Scientist: The target is a bacterial DUF2185 domain-containing protein: MKYPFSEQQNTACIVCRHFMEGKRPALFVSHDDDGWWQFLCGDDNFEEDARIISIFEAFTLDETIGKLADLPCGCCAERETKDSEWSAFRAEE

The starting nanobody, numbered sequentially along its chain, is: QVQLVESGGGLVQAGGSLRLSCAASGFEHPPDALAWYRQAPGKEREWVAAIQLADGKTKYADSVKGRFTISRDNAKNTVYLQMNSLKPEDTAVYYCYVADGQYYWGQGTQVTVSA

Folding the sequences together gives this model.
Amino acid sequence: MKYPFSEQQNTACIVCRHFMEGKRPALFVSHDDDGWWQFLCGDDNFEEDARIISIFEAFTLDETIGKLADLPCGCCAERETKDSEWSAFRAEE
Amino acid sequence: QVQLVESGGGLVQAGGSLRLSCAASGFEHPPDALAWYRQAPGKEREWVAAIQLADGKTKYADSVKGRFTISRDNAKNTVYLQMNSLKPEDTAVYYCYVADGQYYWGQGTQVTVSA
């Protein structure tokens, strides 16, 4: 799958260490109002677990996040497993 | 070789301010972003703030929003953390961090906030 995000590949994003280390898939994604992306495993995601990597690095770890490339700012998506469909929704106010 | 060097730590009374610096060198290309982390005794290292070096967009942990400001000087490859309204809970070793194909950490600079 080609890199589908509109941001440059070296654009930074936030991930949890569990996803970055390859231990858990991305199961919760946020495209924040400020344009930042977050790709999280959705479990045990405390502030100390946050890490900064490029969106390209995140995409290389799990290409299925690329299906969310058109998720608007202010929206989130979640799924139960890596093989489940993403369910998108607007972030809480 | 890649180096991240923090400076600006010290002892300060609650309500005071400090400005941390992180100088980055040795990268073959400019890194994507720089983040500040901190580690208090007996706790895991936690993320504090990040800045995208290309466009200057910033992100903060909830515990520091409104008190800390991250900024950059791309000409010097240096990122700053202005820490205002410091609390004893901010006492920690502060580390700068870069992800750029590998993960790079600085040596850390101690910040101590007395009551």
């Amino acid at each position: 799958m080609k890199y589908p995000f509109s941001e440059q590949q070296n654009t930074a994003c936030i991930v949890c260490r569990h996803f970055m280390e390859g231990k858990r898939p991305a199961l919760f994604v946020s495209h924040d109002d400020d344009g930042w992306w977050q790709f999280l495993c959705g479990d045990d995601n405390f502030e100390e677990d946050a890490r900064i990597i490029s969106i390209f690095e995140a995409f290389t770890l799990d290409e299925t996040i690329g299906k969310l490339a058109d998720l608007p700012c202010g929206c989130c998506a979640e799924r139960e497993t890596k093989d489940s469909e993403w369910s998108a929704f607007r972030a809480e106010e | 070789q890649v180096q991240l060097v923090e400076s600006g730590g010290g002892l300060v009374q609650a309500g005071g301010s400090l400005r941390l610096s992180c100088a980055a060198s040795g990268f073959e290309h400019p890194p994507d972003a720089l983040a500040w982390y901190r580690q208090a005794p007996g706790k895991e290292r936690e993320w504090v703030a990040a800045i995208q070096l290309a466009d200057g967009k910033t992100k903060y942990a909830d515990s520091v929003k409104g008190r800390f400001t991250i900024s950059r000087d791309n000409a010097k490859n240096t990122v700053y953390l202005q820490m205002n309204s410091l609390k004893p809970e901010d006492t920690a070793v502060y580390y700068c961090y870069v992800a750029d194909g590998q993960y790079y950490w600085g040596q850390g600079t101690q910040v101590t906030v007395s009551a």

Where do they meet?

Colleague: Around the target's strand residues Ala12, Ile14, Trp36 and Ile52, with loop residues Asn10 and Asp34 and helical Glu47 alongside. Every structure and outcome here is a computer prediction, not a laboratory measurement.

Scientist: The binder's CDR3 Asp100 has no steady target contact. Does Asp100 to Ser leave affinity intact?

Colleague: Yes, predicted affinity is about the same. Serine finds no partner either, so the starting design remains the current lead.

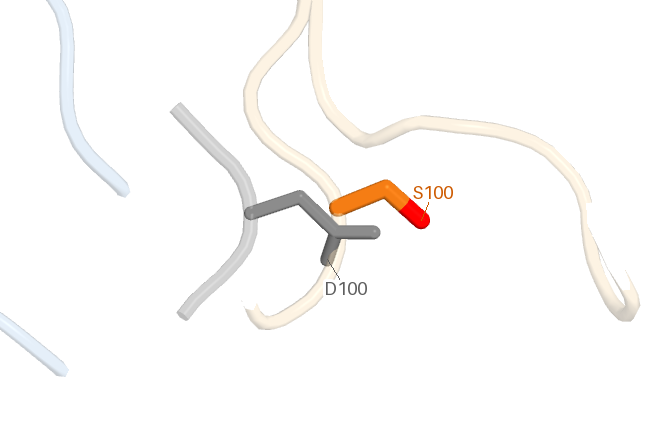
Asp100 to Ser, with old side chains gray, new ones orange and target residues blue, though none is near enough to draw here. Only one of the repeated predictions is pictured each time, with dashes for its possible hydrogen bonds; the description keeps to bonds found in a majority of the models.

Scientist: The binder's CDR2 Ile51 only grazes target Trp36. Does Ile51 to Asn lose or gain affinity?

Colleague: Neither, by prediction. Asparagine makes no lasting contact, and the lead stands.

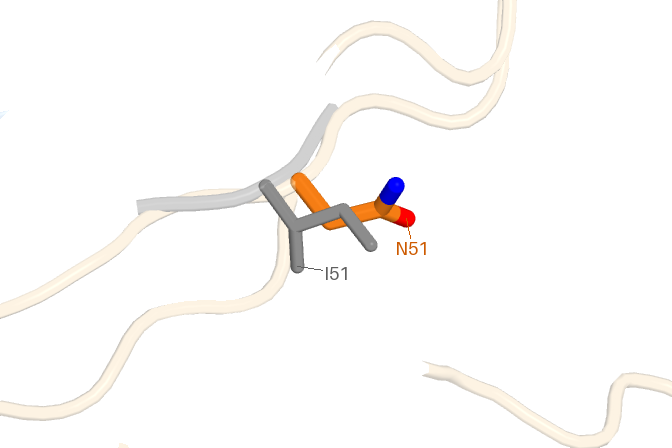
Ile51 to Asn, with no target residue nearby.

Scientist: Does Ile51 to Val, at that same spot, bring stronger binding?

Colleague: No, modelled binding roughly matches the lead, which stays. Valine also misses the target, suggesting this side chain contributes little.

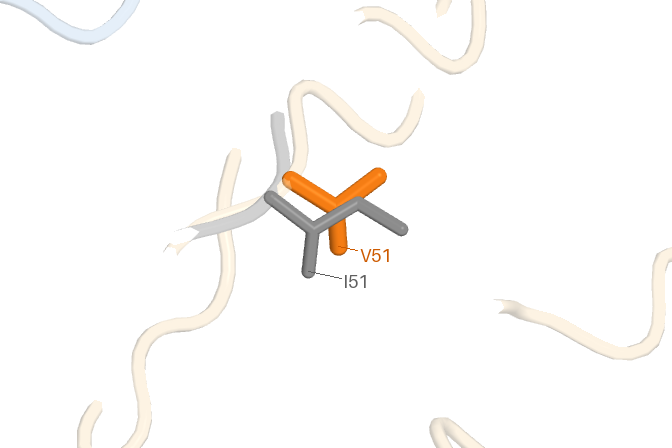
Ile51 to Val, with no target residue nearby.

Scientist: The binder's CDR1 Asp32 rests against target Asn10. What is Asp32 to Ser likely to do?

Colleague: Likely enhance binding, making this the current lead. The small hydroxyl side chain hydrogen-bonds to target Gln8 and Asn10, and the binder's Ala33 and Ala35 gain packing, perhaps because the loop sits closer.

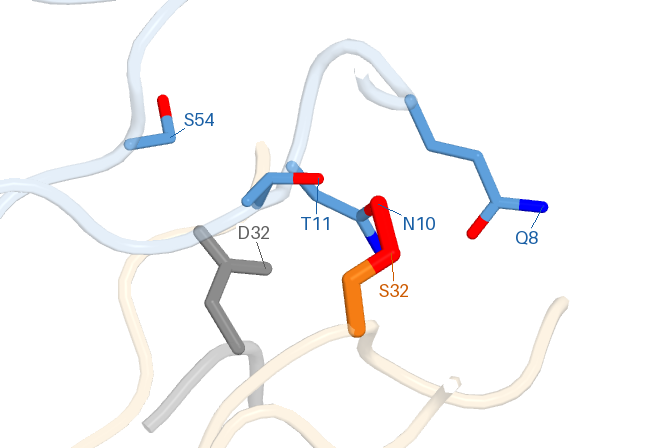
Asp32 to Ser beside target Gln8, Asn10 and Thr11.

Scientist: In CDR2, Lys57 hydrogen-bonds to target Asp34's backbone, and Thr58's backbone to target Trp36. Would Lys57 to Ala with Thr58 to Ala make a stronger or weaker candidate?

Colleague: Stronger, the prediction suggests, and both carry forward. Ala57 lies against Asp34 and takes over the backbone bond to Trp36, while Ala58 skims both. Small side chains may ease the backbone's approach, though neither mutation is isolated.

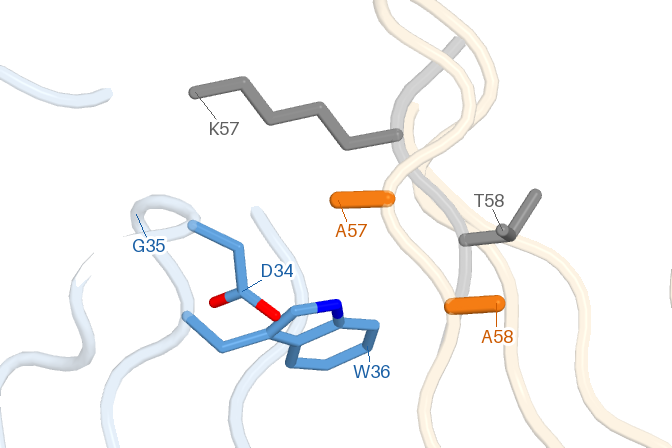
Lys57 to Ala and Thr58 to Ala beside target Asp34 and Trp36.

Scientist: The binder's Gln52 meets target Trp36 and bonds to Ala12's backbone, Asp55 is free, and Asp100 now bonds to target Asn10. Does affinity survive Gln52 to Lys, Asp55 to Ser and Asp100 to Ser?

Colleague: No, predicted affinity drops sharply. Lys52 keeps only the Trp36 packing, Ser55 stays free, and Ser100 just brushes Asn10. The two lost hydrogen bonds could explain it.

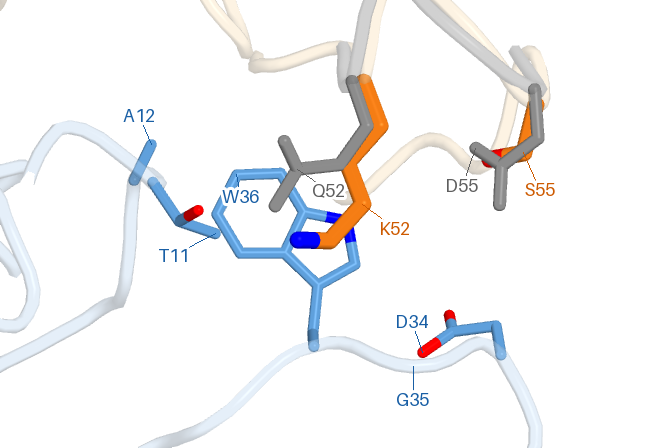
Gln52 to Lys and Asp55 to Ser near target Ala12, Asp34 and Trp36.

Scientist: The binder's Lys59 lies on target Ile14 and Trp36 and salt-bridges target Asp32 and Asp34. In CDR3, Tyr97 packs and bonds with target Ile52, and Tyr103 bonds to Glu57. Is affinity lost or gained with Lys59 to Arg, Tyr97 to Leu and Tyr103 to Lys?

Colleague: Much is lost, by prediction. Arginine preserves lysine's contacts, but both tyrosine hydrogen bonds vanish and Leu97 hardly reaches Ile52, so the tyrosine replacements are the likelier cause.

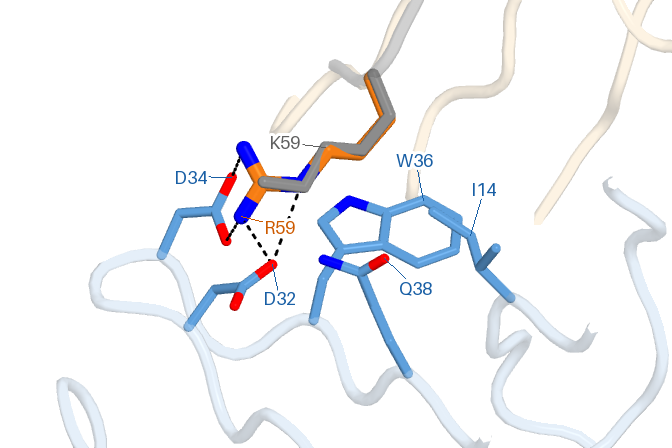
Lys59 to Arg among target Ile14, Asp32, Asp34 and Trp36.

Scientist: The binder's Leu34 and Gln102 have no steady partners, while Gln52 contacts target Ala12 and Trp36. Do Leu34 to Met, Gln52 to Lys and Gln102 to Asp strengthen binding?

Colleague: Yes, stronger binding is predicted, giving a new lead. Lys52 lies on Trp36 and bonds to target Gly35's backbone, and the binder's Ala33 gains Trp36 packing. Met34 and Asp102 make no contact. Credit cannot be divided, but lysine at 52 is evidently not always harmful.

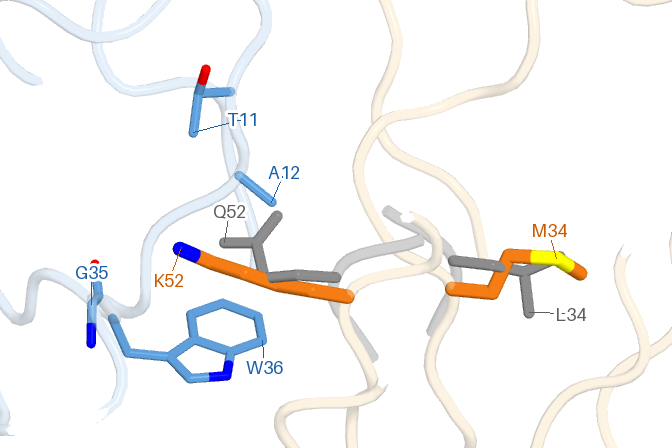
Gln52 to Lys and Leu34 to Met near target Ala12, Gly35 and Trp36.

Scientist: In this lead, Asp100 bonds to target Asn10. What is Asp100 to Ser alone likely to do now?

Colleague: Likely diminish binding. Serine loses that bond, and the binder's Ala33 and Ala99 lose packing. The same mutation was neutral when aspartate had no partner, so its cost probably depends on that contact.

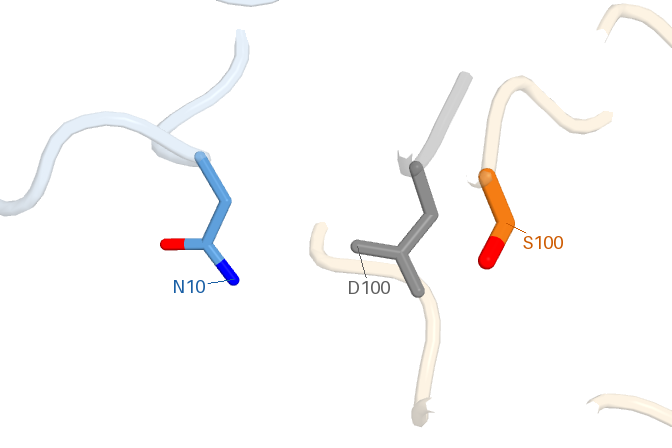
Asp100 to Ser beside target Asn10.

Scientist: The binder's Ala33 sits against target Trp36, Ala35 grazes Ile52, and Ile51 grazes Trp36. Is a variant with Ala33 to Trp, Ala35 to Ile and Ile51 to Ser stronger or weaker?

Colleague: Far weaker, it seems, and the prediction cannot place it reliably. Since position 51 tolerated earlier changes, crowding at the two alanine positions is a plausible cause.

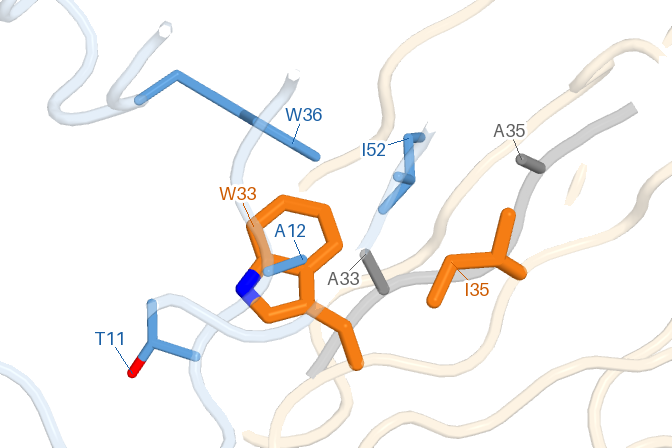
Ala33 to Trp and Ala35 to Ile near target Ala12, Trp36 and Ile52.

Scientist: The binder's Asp55 skims target Asp34, Tyr97 holds Ile52, and Tyr103 contacts Met20, Ile53 and Glu57. Do Asp55 to Glu, Tyr97 to Arg and Tyr103 to Thr leave affinity intact?

Colleague: No, computed affinity falls steeply. Glu55 and Thr103 have no steady contacts, and Arg97 scarcely meets Ile52. Tyrosine's ring and hydroxyl probably suit this partly nonpolar surface, although these two tyrosines are only ever replaced together.

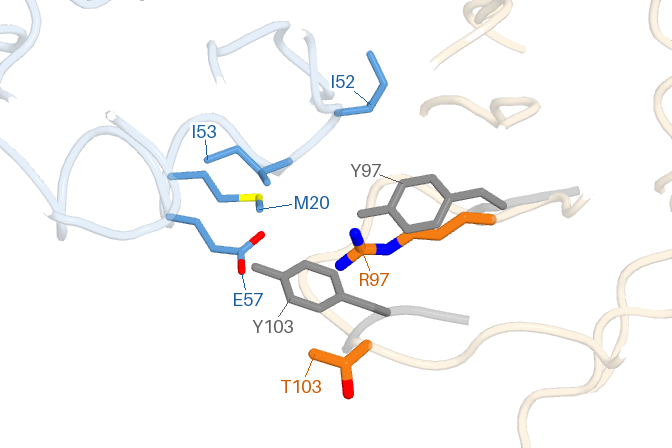
Tyr97 to Arg and Tyr103 to Thr near target Met20, Ile52, Ile53 and Glu57.

Scientist: The binder's Lys52 contacts target Gly35 and Trp36, and Asp55 skims Asp34. Do Lys52 to Pro and Asp55 to Thr lose or gain affinity?

Colleague: They lose heavily in the prediction, with no dependable binding arrangement. Proline cannot donate lysine's hydrogen bond and may distort CDR2, though threonine could contribute.

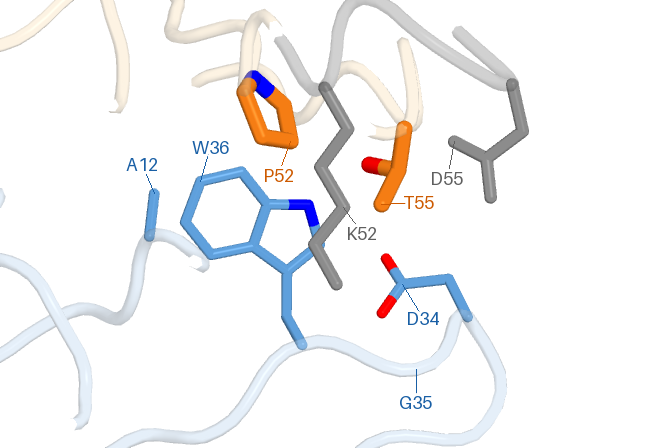
Lys52 to Pro and Asp55 to Thr near target Asp34, Gly35 and Trp36.

Scientist: Back to the binder's Ala33, against target Trp36. Does Ala33 to Phe alone bring stronger binding?

Colleague: No, modelled binding weakens greatly. The ring meets target Ala12 and Ile52 instead, while the binder's Ser32 loses its hold on Thr11 and Ala12. Bulk here probably displaces the loop.

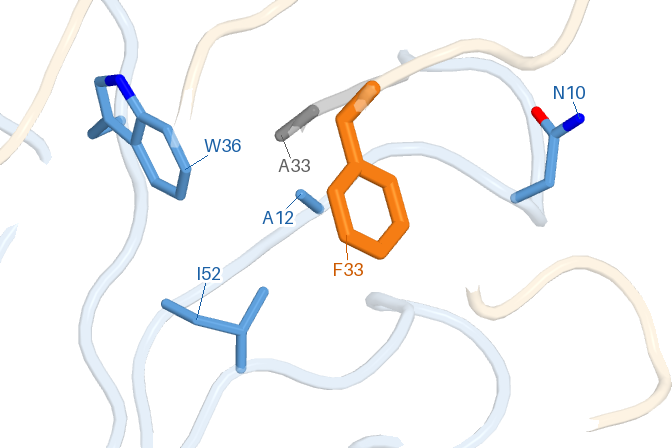
Ala33 to Phe among target Ala12, Trp36 and Ile52.

Scientist: The binder's Ser32 now touches target Thr11 and bonds to Ala12's backbone. What is Ser32 to Asp likely to do?

Colleague: Likely enhance binding greatly, and it becomes the lead. Aspartate keeps both contacts, the binder's Lys52 switches its bond to Ala12's backbone, and framework Arg45 gains a backbone bond to target Arg51. This reverses an earlier gain, so context seems to matter. Aspartate might help position the newly introduced lysine, but its own contacts don't explain the improvement.

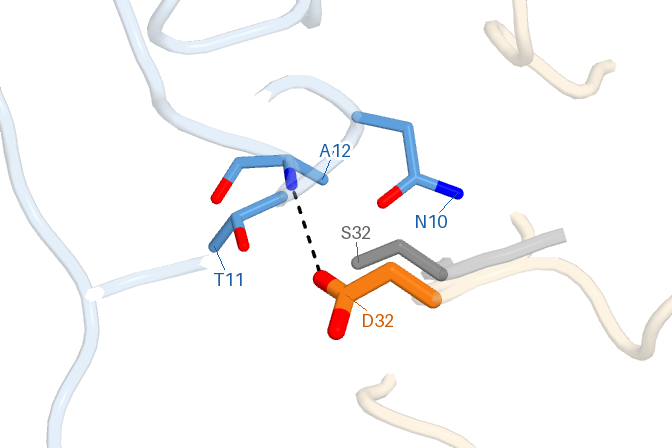
Ser32 to Asp beside target Asn10, Thr11 and Ala12.

Scientist: With the binder's Lys52 now on target Trp36 and bonded to Ala12, would Lys52 to Phe be stronger or weaker?

Colleague: Much weaker, the prediction indicates. Phenylalanine packs against Thr11 and Trp36 but cannot make the hydrogen bond, and framework contacts with target Arg51 disappear. Packing alone seems insufficient here.

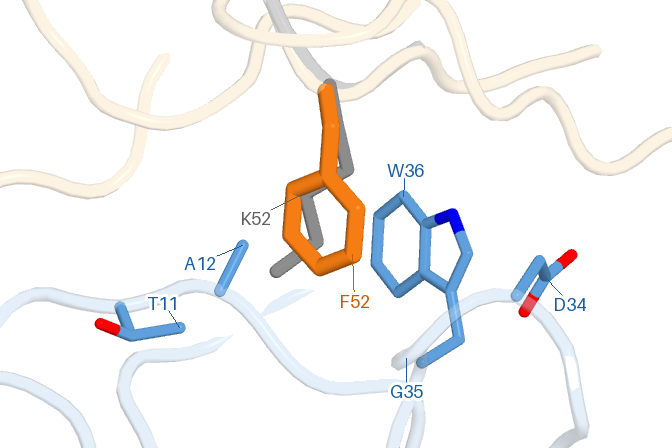
Lys52 to Phe among target Thr11, Ala12 and Trp36.

Scientist: The binder's Asp32 contacts target Thr11 and Ala12, Ala58 skims Asp34 and Trp36, and Lys59 bridges two target aspartates. Does affinity withstand Asp32 to His, Ala58 to Leu and Lys59 to Leu?

Colleague: No, predicted affinity plunges, and no credible pose emerges. Leucine cannot form salt bridges, a plausible reason, but any of the three could be responsible.

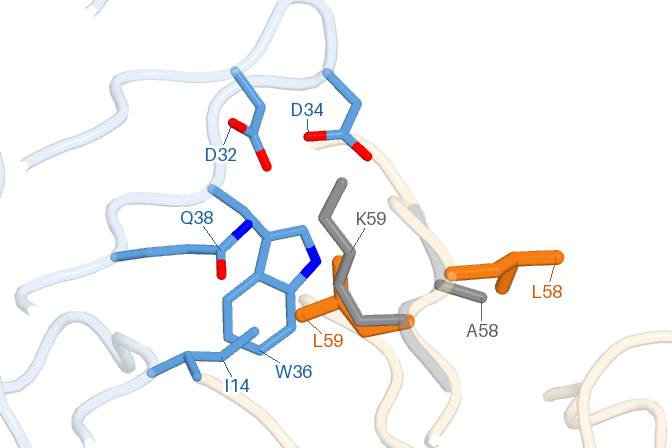
Ala58 to Leu and Lys59 to Leu, overlaid on the lead's pose near target Asp32, Asp34 and Trp36.

Scientist: The binder's Asp32 and Lys52 both bond to target Ala12, and Ala57 contacts Asp34 and Trp36. Do Asp32 to Asn, Lys52 to Phe and Ala57 to Ser lose or gain affinity?

Colleague: The predicted loss is large. Asn32 and Ser57 preserve their predecessors' contacts, while Phe52 again lacks the hydrogen bond. That mutation is costly alone, so it may suffice.

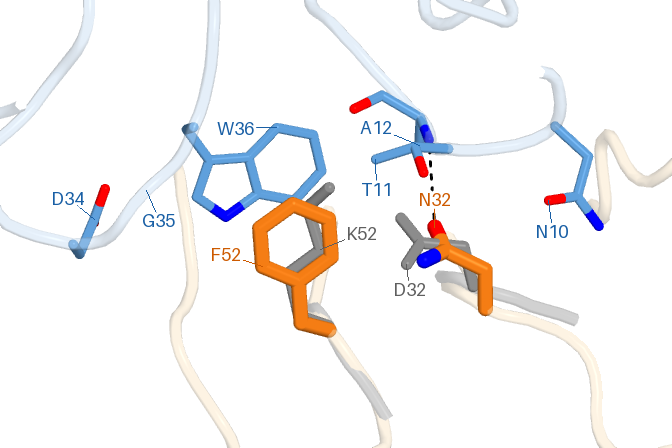
Lys52 to Phe and Asp32 to Asn near target Thr11, Ala12 and Trp36.

Scientist: The binder's CDR2 Ala50 nestles against target Trp36 and Ile52. Does Ala50 to Ser strengthen binding?

Colleague: No, computed binding weakens. Serine touches the same residues, but framework contacts with target Arg51 are lost. A hydroxyl probably sits poorly between these nonpolar side chains.

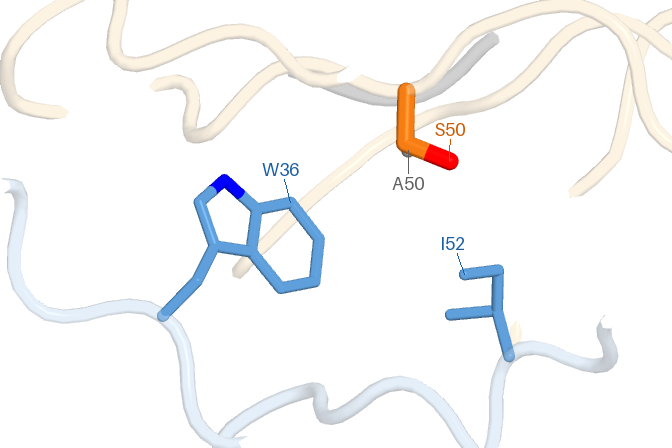
Ala50 to Ser beside target Trp36 and Ile52.

Scientist: The binder's Asp32 contacts target Thr11 and Ala12, and CDR3 Ala99 touches Ile53. What are Asp32 to Asn and Ala99 to Leu likely to do?

Colleague: Likely diminish binding severely. Asn32 keeps only its Ala12 bond, and Leu99 additionally reaches Ala12. The binder's Lys52 shifts back to Gly35, and Asp100 releases Asn10. Lost charge or added bulk could be responsible.

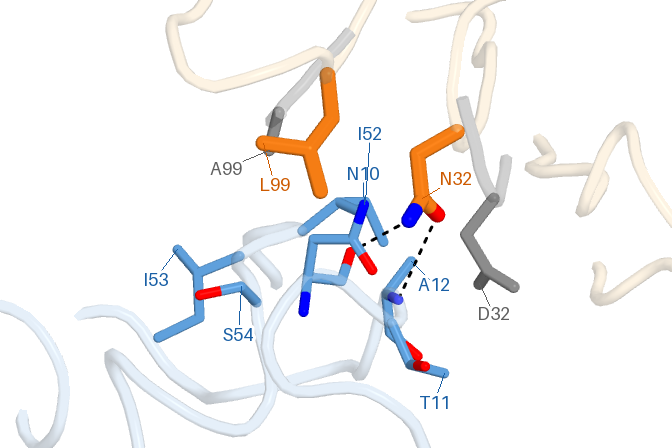
Ala99 to Leu and Asp32 to Asn near target Asn10, Ala12 and Ile53.

Scientist: Which design is best overall?

Colleague: The variant that restores Asp32, predicted to bind far better than the start, with a confident interface. It carries Leu34 to Met, Gln52 to Lys, Lys57 to Ala, Thr58 to Ala and Gln102 to Asp: QVQLVESGGGLVQAGGSLRLSCAASGFEHPPDAMAWYRQAPGKEREWVAAIKLADGAAKYADSVKGRFTISRDNAKNTVYLQMNSLKPEDTAVYYCYVADGDYYWGQGTQVTVSA

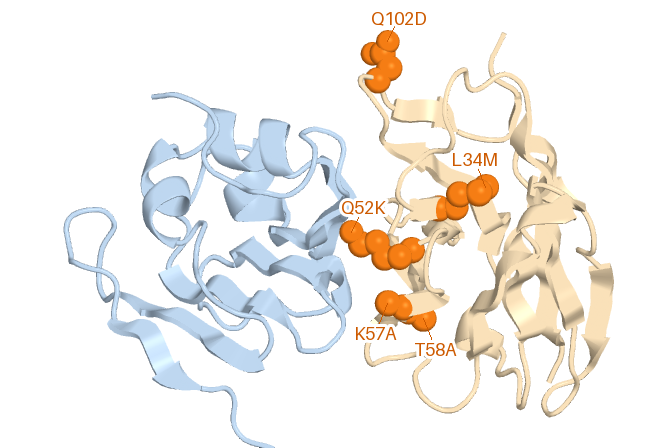
The final complex, target pale blue and binder pale orange, with side chains differing from the start as orange spheres.

Scientist: So what does this target want?

Colleague: The predictions favor small nonpolar side chains at binder positions 33 and 50, against target Trp36. They favor Asp32 together with Lys52, both bonding to target Ala12's backbone, and Asp100 reaching Asn10. With evidence only from combined mutations, they also favor alanines at 57, 58 and 99, a positive charge at 59 facing the target's aspartates, and tyrosines at 97 and 103 for target Ile52 and Glu57. They argue against bulk at 33, a hydroxyl at 50, and giving up hydrogen bonding for an aromatic ring at 52.